Designing a minibinder for a YdhG-like protein

The target is a bacterial YdhG-like domain-containing protein.

Target sequence: MQNVNFSSVGEFLDYLPDNERKIVEILRHIVQDSIPDVKEKLSYNVPYFSRYYRICFIWPAAVPWGKVKLNGVQLGFCNGYLLQDEDDYLEKGNRKQVYSKTFHSVKEIDEALIRSFIYEAVAVDEALHQEKRKTKS

Starting binder sequence: DDDDDEEIRKFIRFFVTLFYDLYLLHRKEIRKEARRKGLSEEELRKEIEKLMKLLIRRLKNIFQFKAKRLGKNVDEVDEILEKVLEEFRKVNRQ

A model of the two together, with the target as the first chain:
């Protein structure tokens, strides 16, 4: 992570190995199509997606994070702990709030399931925003 | 109080619309794949029911989360959810 510095999402995509870039591009399309008025910004050299707050990110293994060993391409939910996941589809790891799913091929991407998680995450973002507005009174 | 009720209704209508569109898109994909694989009518119906159950479960989670954050009566939210479920059932019969 700290050994690379991308100035644009295009530069980030060009950096990736072909297999990871394919997965990232599909996930990126799904996220951008699913989140109304989505804003995309590189943070930690990977794309983060927001409306009122950060909702999700896409982290390919090719972009390192210190000594963290990554495998495949992660779609991470910044407030994943608030999403209902009865089937334990999302991976928690050692993180308290951020839950993610790792993809190793495009065949692993279940678009309907992923969009349903993204829609729930958008609803969480909306609800947190409305709550904050009321507490500011 | 009336503002909260209207806000909940707008919130619900917005996400119902999103999930309805998602349902239609993926139902079309499921039907196309079923024709390619030669699935029976019963197998196709089961696949569509799985999609519908997933999406309804997500909608319920969203409404419950919103209601909790606003301190709203669960019964009112349940009434709106039942209307949403009826619409999903109508679409599934097609």
């Amino acid at each position: 992570m700290q050994n690379v510095n991308f100035s644009s999402v295009g530069e980030f995509l060009d950096y990736l190995p072909d297999n990871e870039r394919k997965i990232v591009e599909i996930l990126r399309h799904i996220v951008q199509d699913s989140i109304p008025d989505v804003k995309e910004k590189l943070s930690y050299n990977v794309p983060y997606f927001s409306r009122y707050y950060r909702i999700c990110f896409i982290w390919p293994a090719a972009v390192p994070w210190g000594k963290v060993k990554l495998n495949g391409v992660q779609l991470g939910f910044c407030n994943g702990y608030l999403l209902q996941d009865e089937d334990d589809y999302l991976e928690k790891g050692n993180r308290k709030q951020v839950y993610s799913k790792t993809f190793h091929s495009v065949k692993e991407i279940d678009e309907a399931l992923i969009r349903s998680f993204i829609y729930e995450a958008v609803a969480v973002d909306e609800a947190l925003h409305q709550e904050k507005r009321k507490t500011k009174s | 109080d009336d503002d909260d009720d209207e806000e909940i209704r707008k919130f619900i209508r917005f996400f119902v619309t999103l999930f309805y569109d998602l349902y239609l898109l993926h139902r079309k994909e499921i039907r196309k794949e079923a024709r390619r694989k030669g699935l029976s009518e019963e197998e196709l119906r089961k696949e569509i029911e799985k999609l519908m159950k997933l999406l309804i479960r997500r909608l319920k989670n969203i409404f419950q989360f919103k209601a909790k954050r606003l301190g709203k009566n669960v019964d009112e939210v349940d009434e709106i959810l039942e209307k949403v479920l009826e619409e999903f059932r109508k679409v599934n019969r097609q």

All structures and binding outcomes here are computed, not measured.

What happens when the starting binder takes L22G and R58M? It is predicted to bind far more weakly. L22 lay against the target's R115 and Y119, while R58 hydrogen-bonded to S116 and the Q84 backbone and formed a salt bridge with E120. Glycine has no side chain and methionine no charge, so either could be responsible, but the variant cannot be placed reliably. The starting design stays.

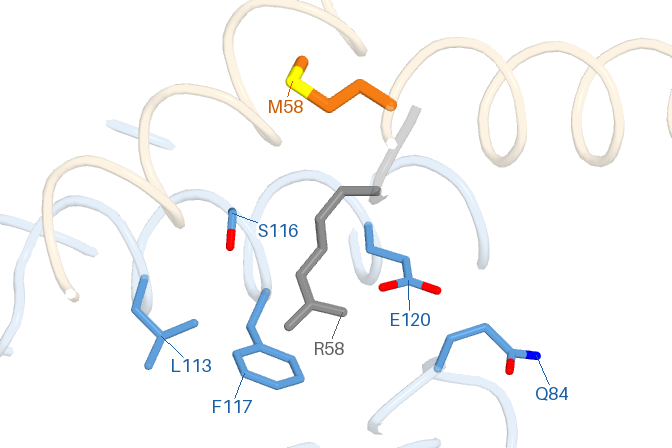
R58M overlaid on the earlier pose, with the old side chain gray, the new one orange and target residues, including Q84 and E120, blue. Each close-up shows one of several predicted models, with close polar atoms joined by dashes; the text counts only contacts that most of the models share.

How does R58K fare on its own? Predicted affinity is much higher, and this becomes the best design so far. Lysine gives up the hydrogen bond to the target's S116 but keeps the Q84 backbone bond and E120 salt bridge. Binder N61 gains a hydrogen bond to the target's L82 backbone, R57 reaches Q84 and F65 reaches L128, although F14 leaves P36. The slimmer cation may let the second helix settle closer.

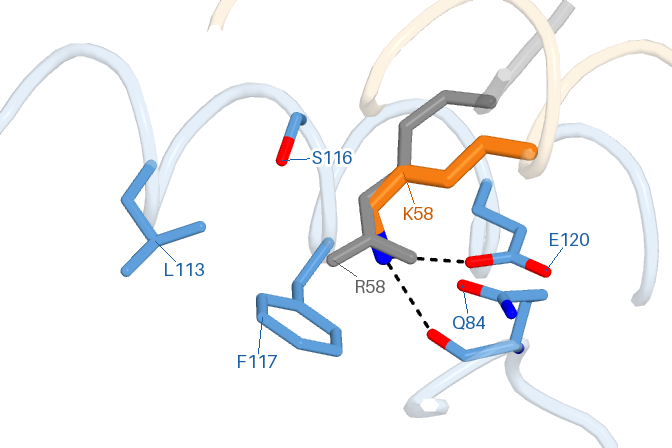
R58K with target Q84, S116, F117 and E120.

What does K58Q do to this design? The calculation strongly disfavors it and finds no dependable binding arrangement, so K58 stays. Glutamine can hydrogen-bond, but it is shorter and neutral, which suggests that the charge pairing with the target's E120 matters.

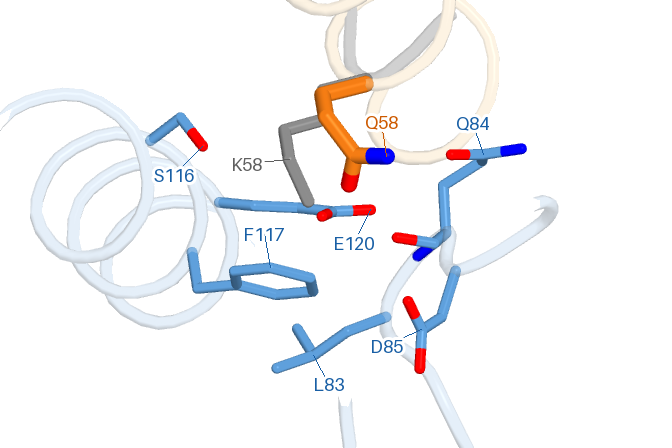
K58Q overlaid on the earlier pose, near target Q84 and E120.

What follows from L18Q with L22I, both in the first helix? Predicted affinity is lower, and the pair is dropped. Q18 keeps contact with the target's Y119 and adds a hydrogen bond to it. I22 retains R115, S116 and Y119 and adds A112. Elsewhere, binder K66 loses target A127 while L70 gains K134. These contacts do not clearly explain the decline.

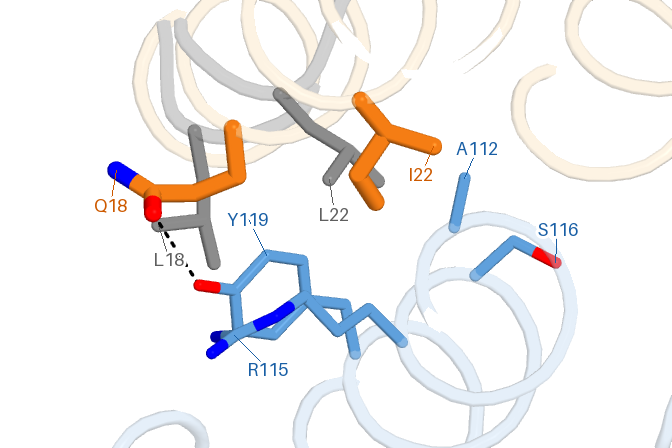
L22I and L18Q with target A112, R115, S116 and Y119.

How do L54F and F65L in the second helix compare with the best design so far? The predicted effect is strongly negative, with no trustworthy model of the complex. L54 touched the target's L113, and F65 covered a hydrophobic patch of L82, V124, A127 and L128. Crowding at 54 or poorer coverage at 65 could be the cause. Neither mutation is kept.

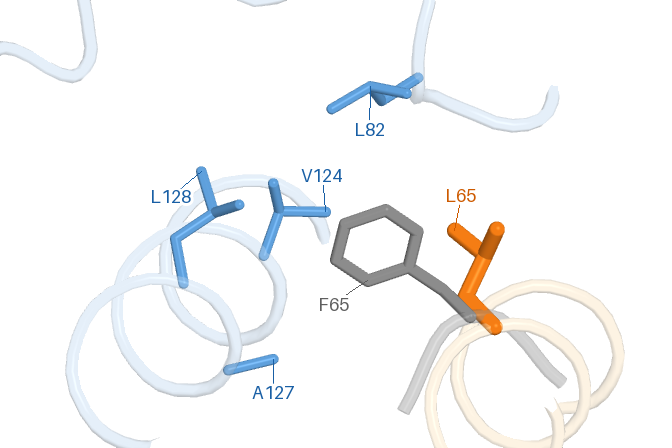
F65L overlaid on the earlier pose, beside target L82, V124, A127 and L128.

What is the effect of N61L? The binder is predicted to bind much more weakly, its placement becomes uncertain, and N61 is retained. The asparagine rests against the target's Q84 and hydrogen-bonds to E120 and the L82 backbone. Leucine is similar in size but cannot make those bonds, probably leaving polar groups unpartnered.

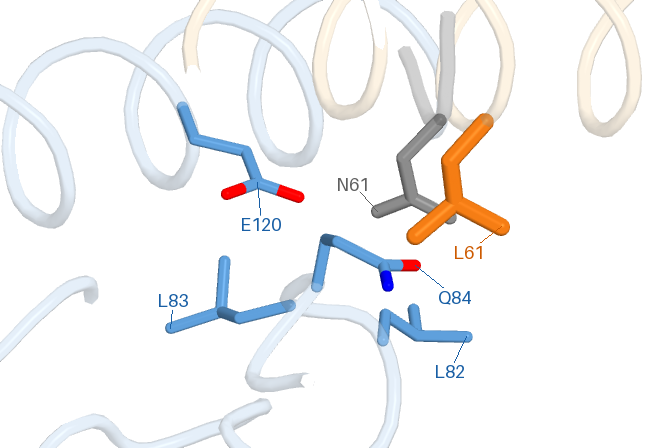
N61L with target L82, Q84 and E120.

And F65I together with K66Y? Predicted affinity is about unchanged, and the pair is not adopted. I65 holds only L82 of the target's hydrophobic patch, and Y66 keeps A127 but loses lysine's hydrogen bond to Q130. Binder L70 gains target Q130 and E131, while K72 approaches the like-charged K134. Gains and losses may cancel.

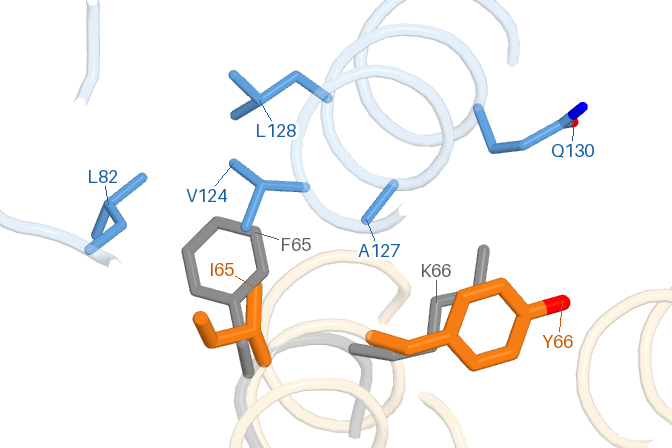
F65I and K66Y with target L82, V124, A127, L128 and Q130.

How does the calculation judge F19L? It is heavily disfavored, so F19 remains. The phenylalanine sits against the target's Y119, which leucine only grazes. The ring's reach and broad face appear necessary to meet that tyrosine.

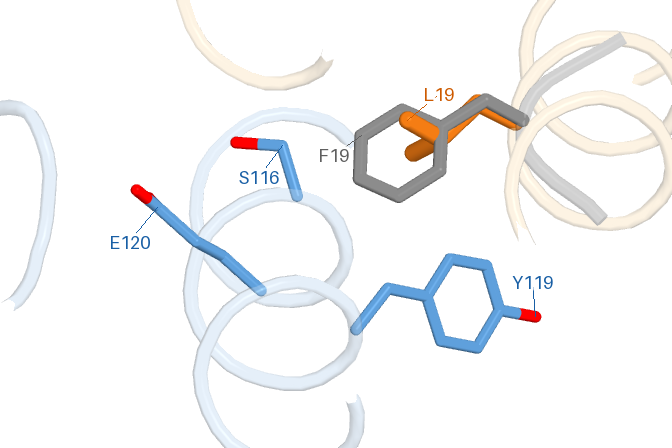
F19L with target S116, Y119 and E120.

What comes of L70F, at the end of the second helix? The predicted effect is negative, and leucine stays. L70 had no consistent target contact, whereas F70 leans on the target's K134. That added contact does not account for the result.

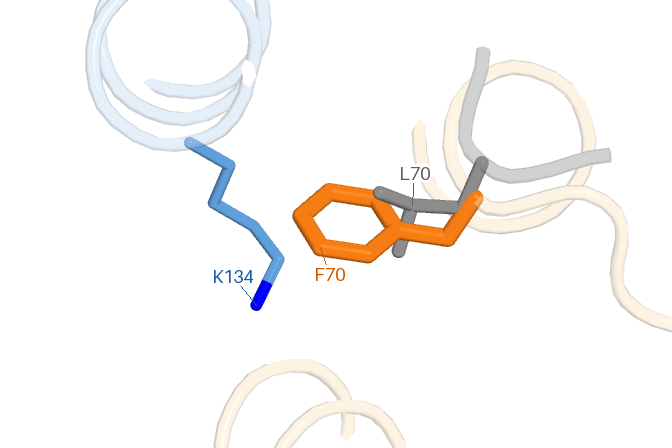
L70F with target K134.

What about R69Y, one position earlier? This variant is predicted to bind more weakly and is set aside. R69 touched the target's L128 and formed a salt bridge with E131. Tyrosine still meets E131 and hydrogen-bonds to it, but loses L128, and a neutral hydroxyl is probably a poorer partner for the carboxylate.

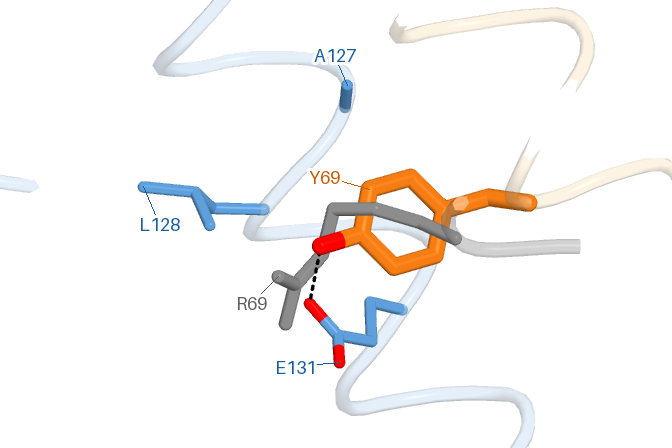
R69Y with target A127, L128 and E131.

Where does L54Y lead? Predicted affinity is far lower, so L54 is kept. Tyrosine preserves contact with the target's L113 and adds a hydrogen bond to S116. However, binder R57 no longer rests on target Q84 and E86, nor K58 on E120. The larger ring may push more valuable neighbors out of position.

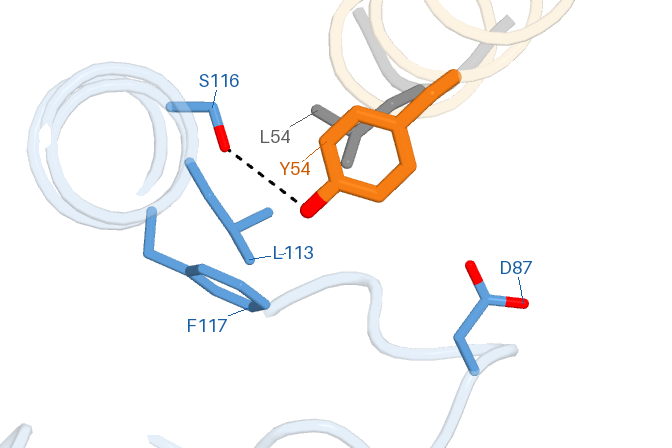
L54Y with target D87, L113, S116 and F117.

How does the binder respond to L18K with H26M? It is predicted to bind more tightly, and both mutations join R58K in the best design so far. K18 lies against the target's Y119 as leucine did. Position 26 shifts from target E111 and A112 to A112 and L113, and binder F19 gains S116. Flexible, nonpolar methionine plausibly suits that surface, but this round cannot apportion the credit.

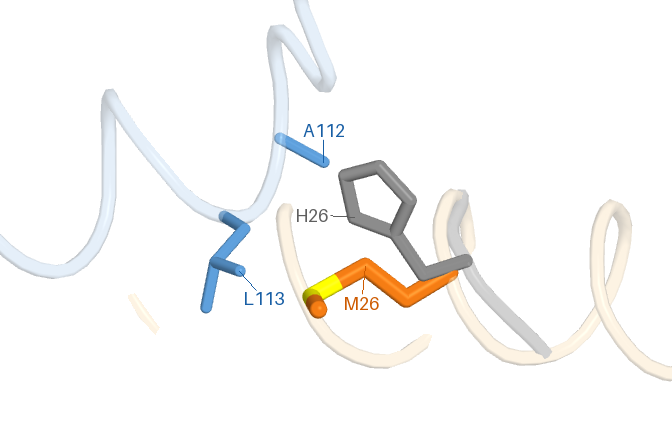
H26M with target A112 and L113, the old binder overlaid on the new pose.

What happens when R57M and N61D are added? The calculation disfavors them sharply and cannot settle on a complex, so both are discarded. Methionine cannot form R57's salt bridge with the target's E86. Aspartate lacks the amide hydrogens that N61 offers to E120 and the L82 backbone, and could repel E120. Either change might be enough.

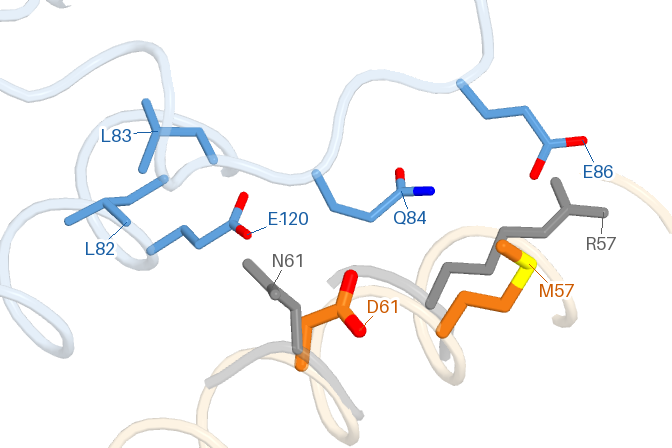
N61D and R57M overlaid on the earlier pose, near target L82, Q84, E86 and E120.

What does V74T do in the third helix? The predicted effect is neutral, and valine stays. Neither residue makes lasting contact with the target, which probably explains why swapping a methyl for a hydroxyl matters so little.

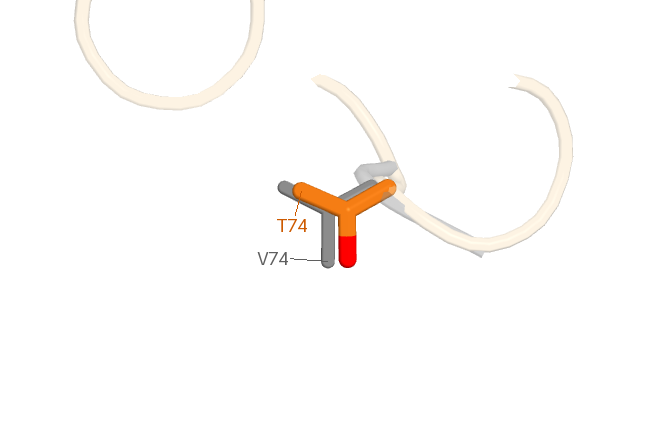
V74T, with no target residue close enough to be drawn.

How do F15V and R69N fare together? Predicted affinity is lower, and neither is carried forward. V15 loses phenylalanine's contacts with the target's V122 and A123. N69 trades the E131 salt bridge for contact with A127 and a hydrogen bond to its backbone, while binder K66 loses A127. Both shorter side chains may contribute.

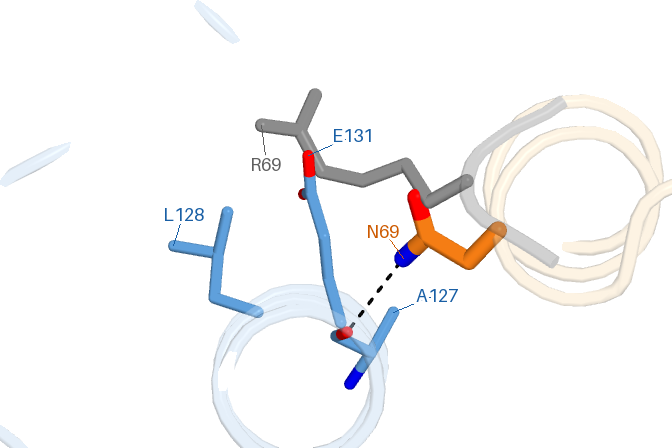
R69N with target A127, L128 and E131.

What about F65I by itself? The binder is predicted to bind more weakly, so F65 stays. Isoleucine only brushes the target's L82, V124 and A127 and misses L128, suggesting that it is too short for this patch. Its earlier, neutral showing included K66Y and preceded L18K and H26M, so either difference could have masked the cost.

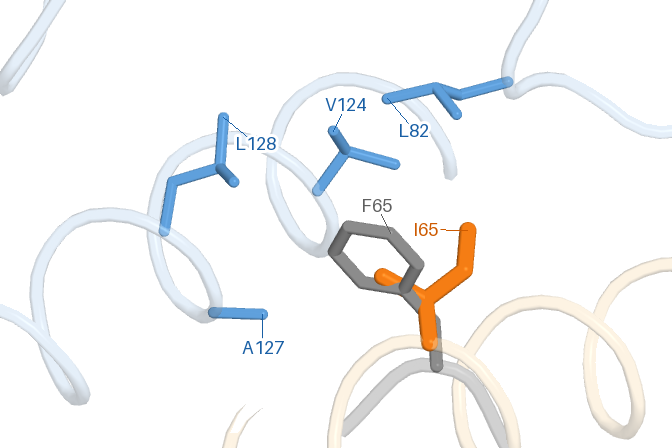
F65I with target L82, V124, A127 and L128.

What is the result of the charge reversal E7R? Predicted affinity hardly moves, and the mutation is not kept. E7 had no persistent target contact. R7 comes near the target's like-charged R133, while binder F14 regains P36. Both changes seem peripheral.

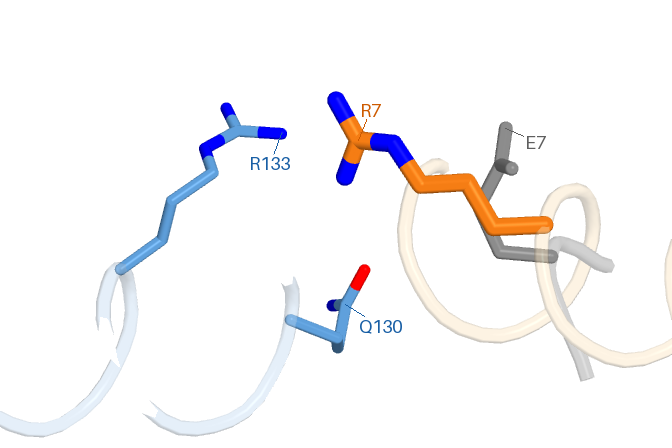
E7R with target Q130 and R133.

How does F15L compare with the best design so far? The predicted effect is large and negative, so F15 is retained. Leucine keeps the target's A123 but loses V122. Binder F11 picks up V122 and L70 gains E131, but F19 loses S116 and K66 loses A127. As with valine, a smaller side chain seems unable to replace the ring, though the contacts do not show why this loss is the greater.

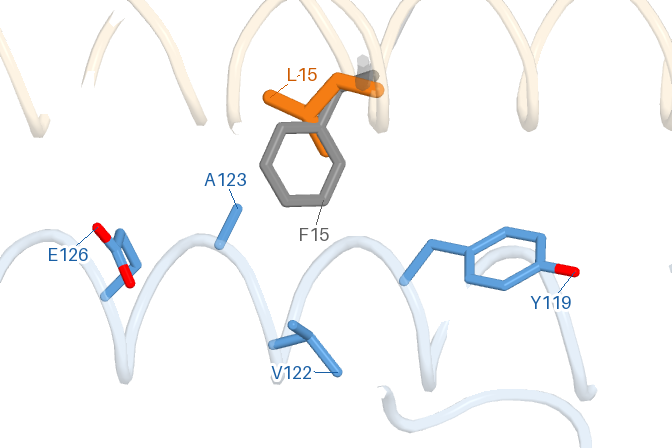
F15L with target Y119, V122, A123 and E126.

The best design overall carries L18K, H26M and R58K. Its interface is modelled with confidence, and it is predicted to bind far more tightly than the starting binder.

Final binder sequence: DDDDDEEIRKFIRFFVTKFYDLYLLMRKEIRKEARRKGLSEEELRKEIEKLMKLLIRKLKNIFQFKAKRLGKNVDEVDEILEKVLEEFRKVNRQ

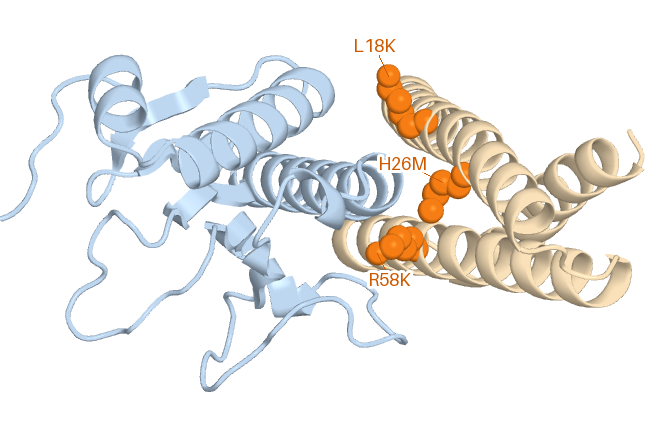
The final complex, with the target pale blue, the binder pale orange and side chains that differ from the start as orange spheres.

Against this target, the predictions favor a binder that combines aromatic coverage with well-placed polar groups. Phenylalanine is preferred at binder position 15 against target V122 and A123, at 19 against Y119, and at 65 over L82, V124, A127 and L128. Binder F11, L22 and I62 extend this nonpolar surface, and K18 and M26 are favored as a pair.

The polar contacts center on the target's E120 and the backbone of L82 and Q84. Here the calculation favors lysine at binder position 58, even over arginine, and hydrogen-bonding asparagine at 61. Arginine at 69 pairs with target E131, and arginine at 57 with E86, though the latter was never changed alone.

The predictions argue against shrinking the rings at 15, 19 and 65, neutralizing 58 or 69, and putting leucine at 61 or bulky aromatics at 54 or 70. The swaps at 7 and 74 make little difference. A new contact is no guarantee of higher predicted affinity, especially when it displaces existing ones.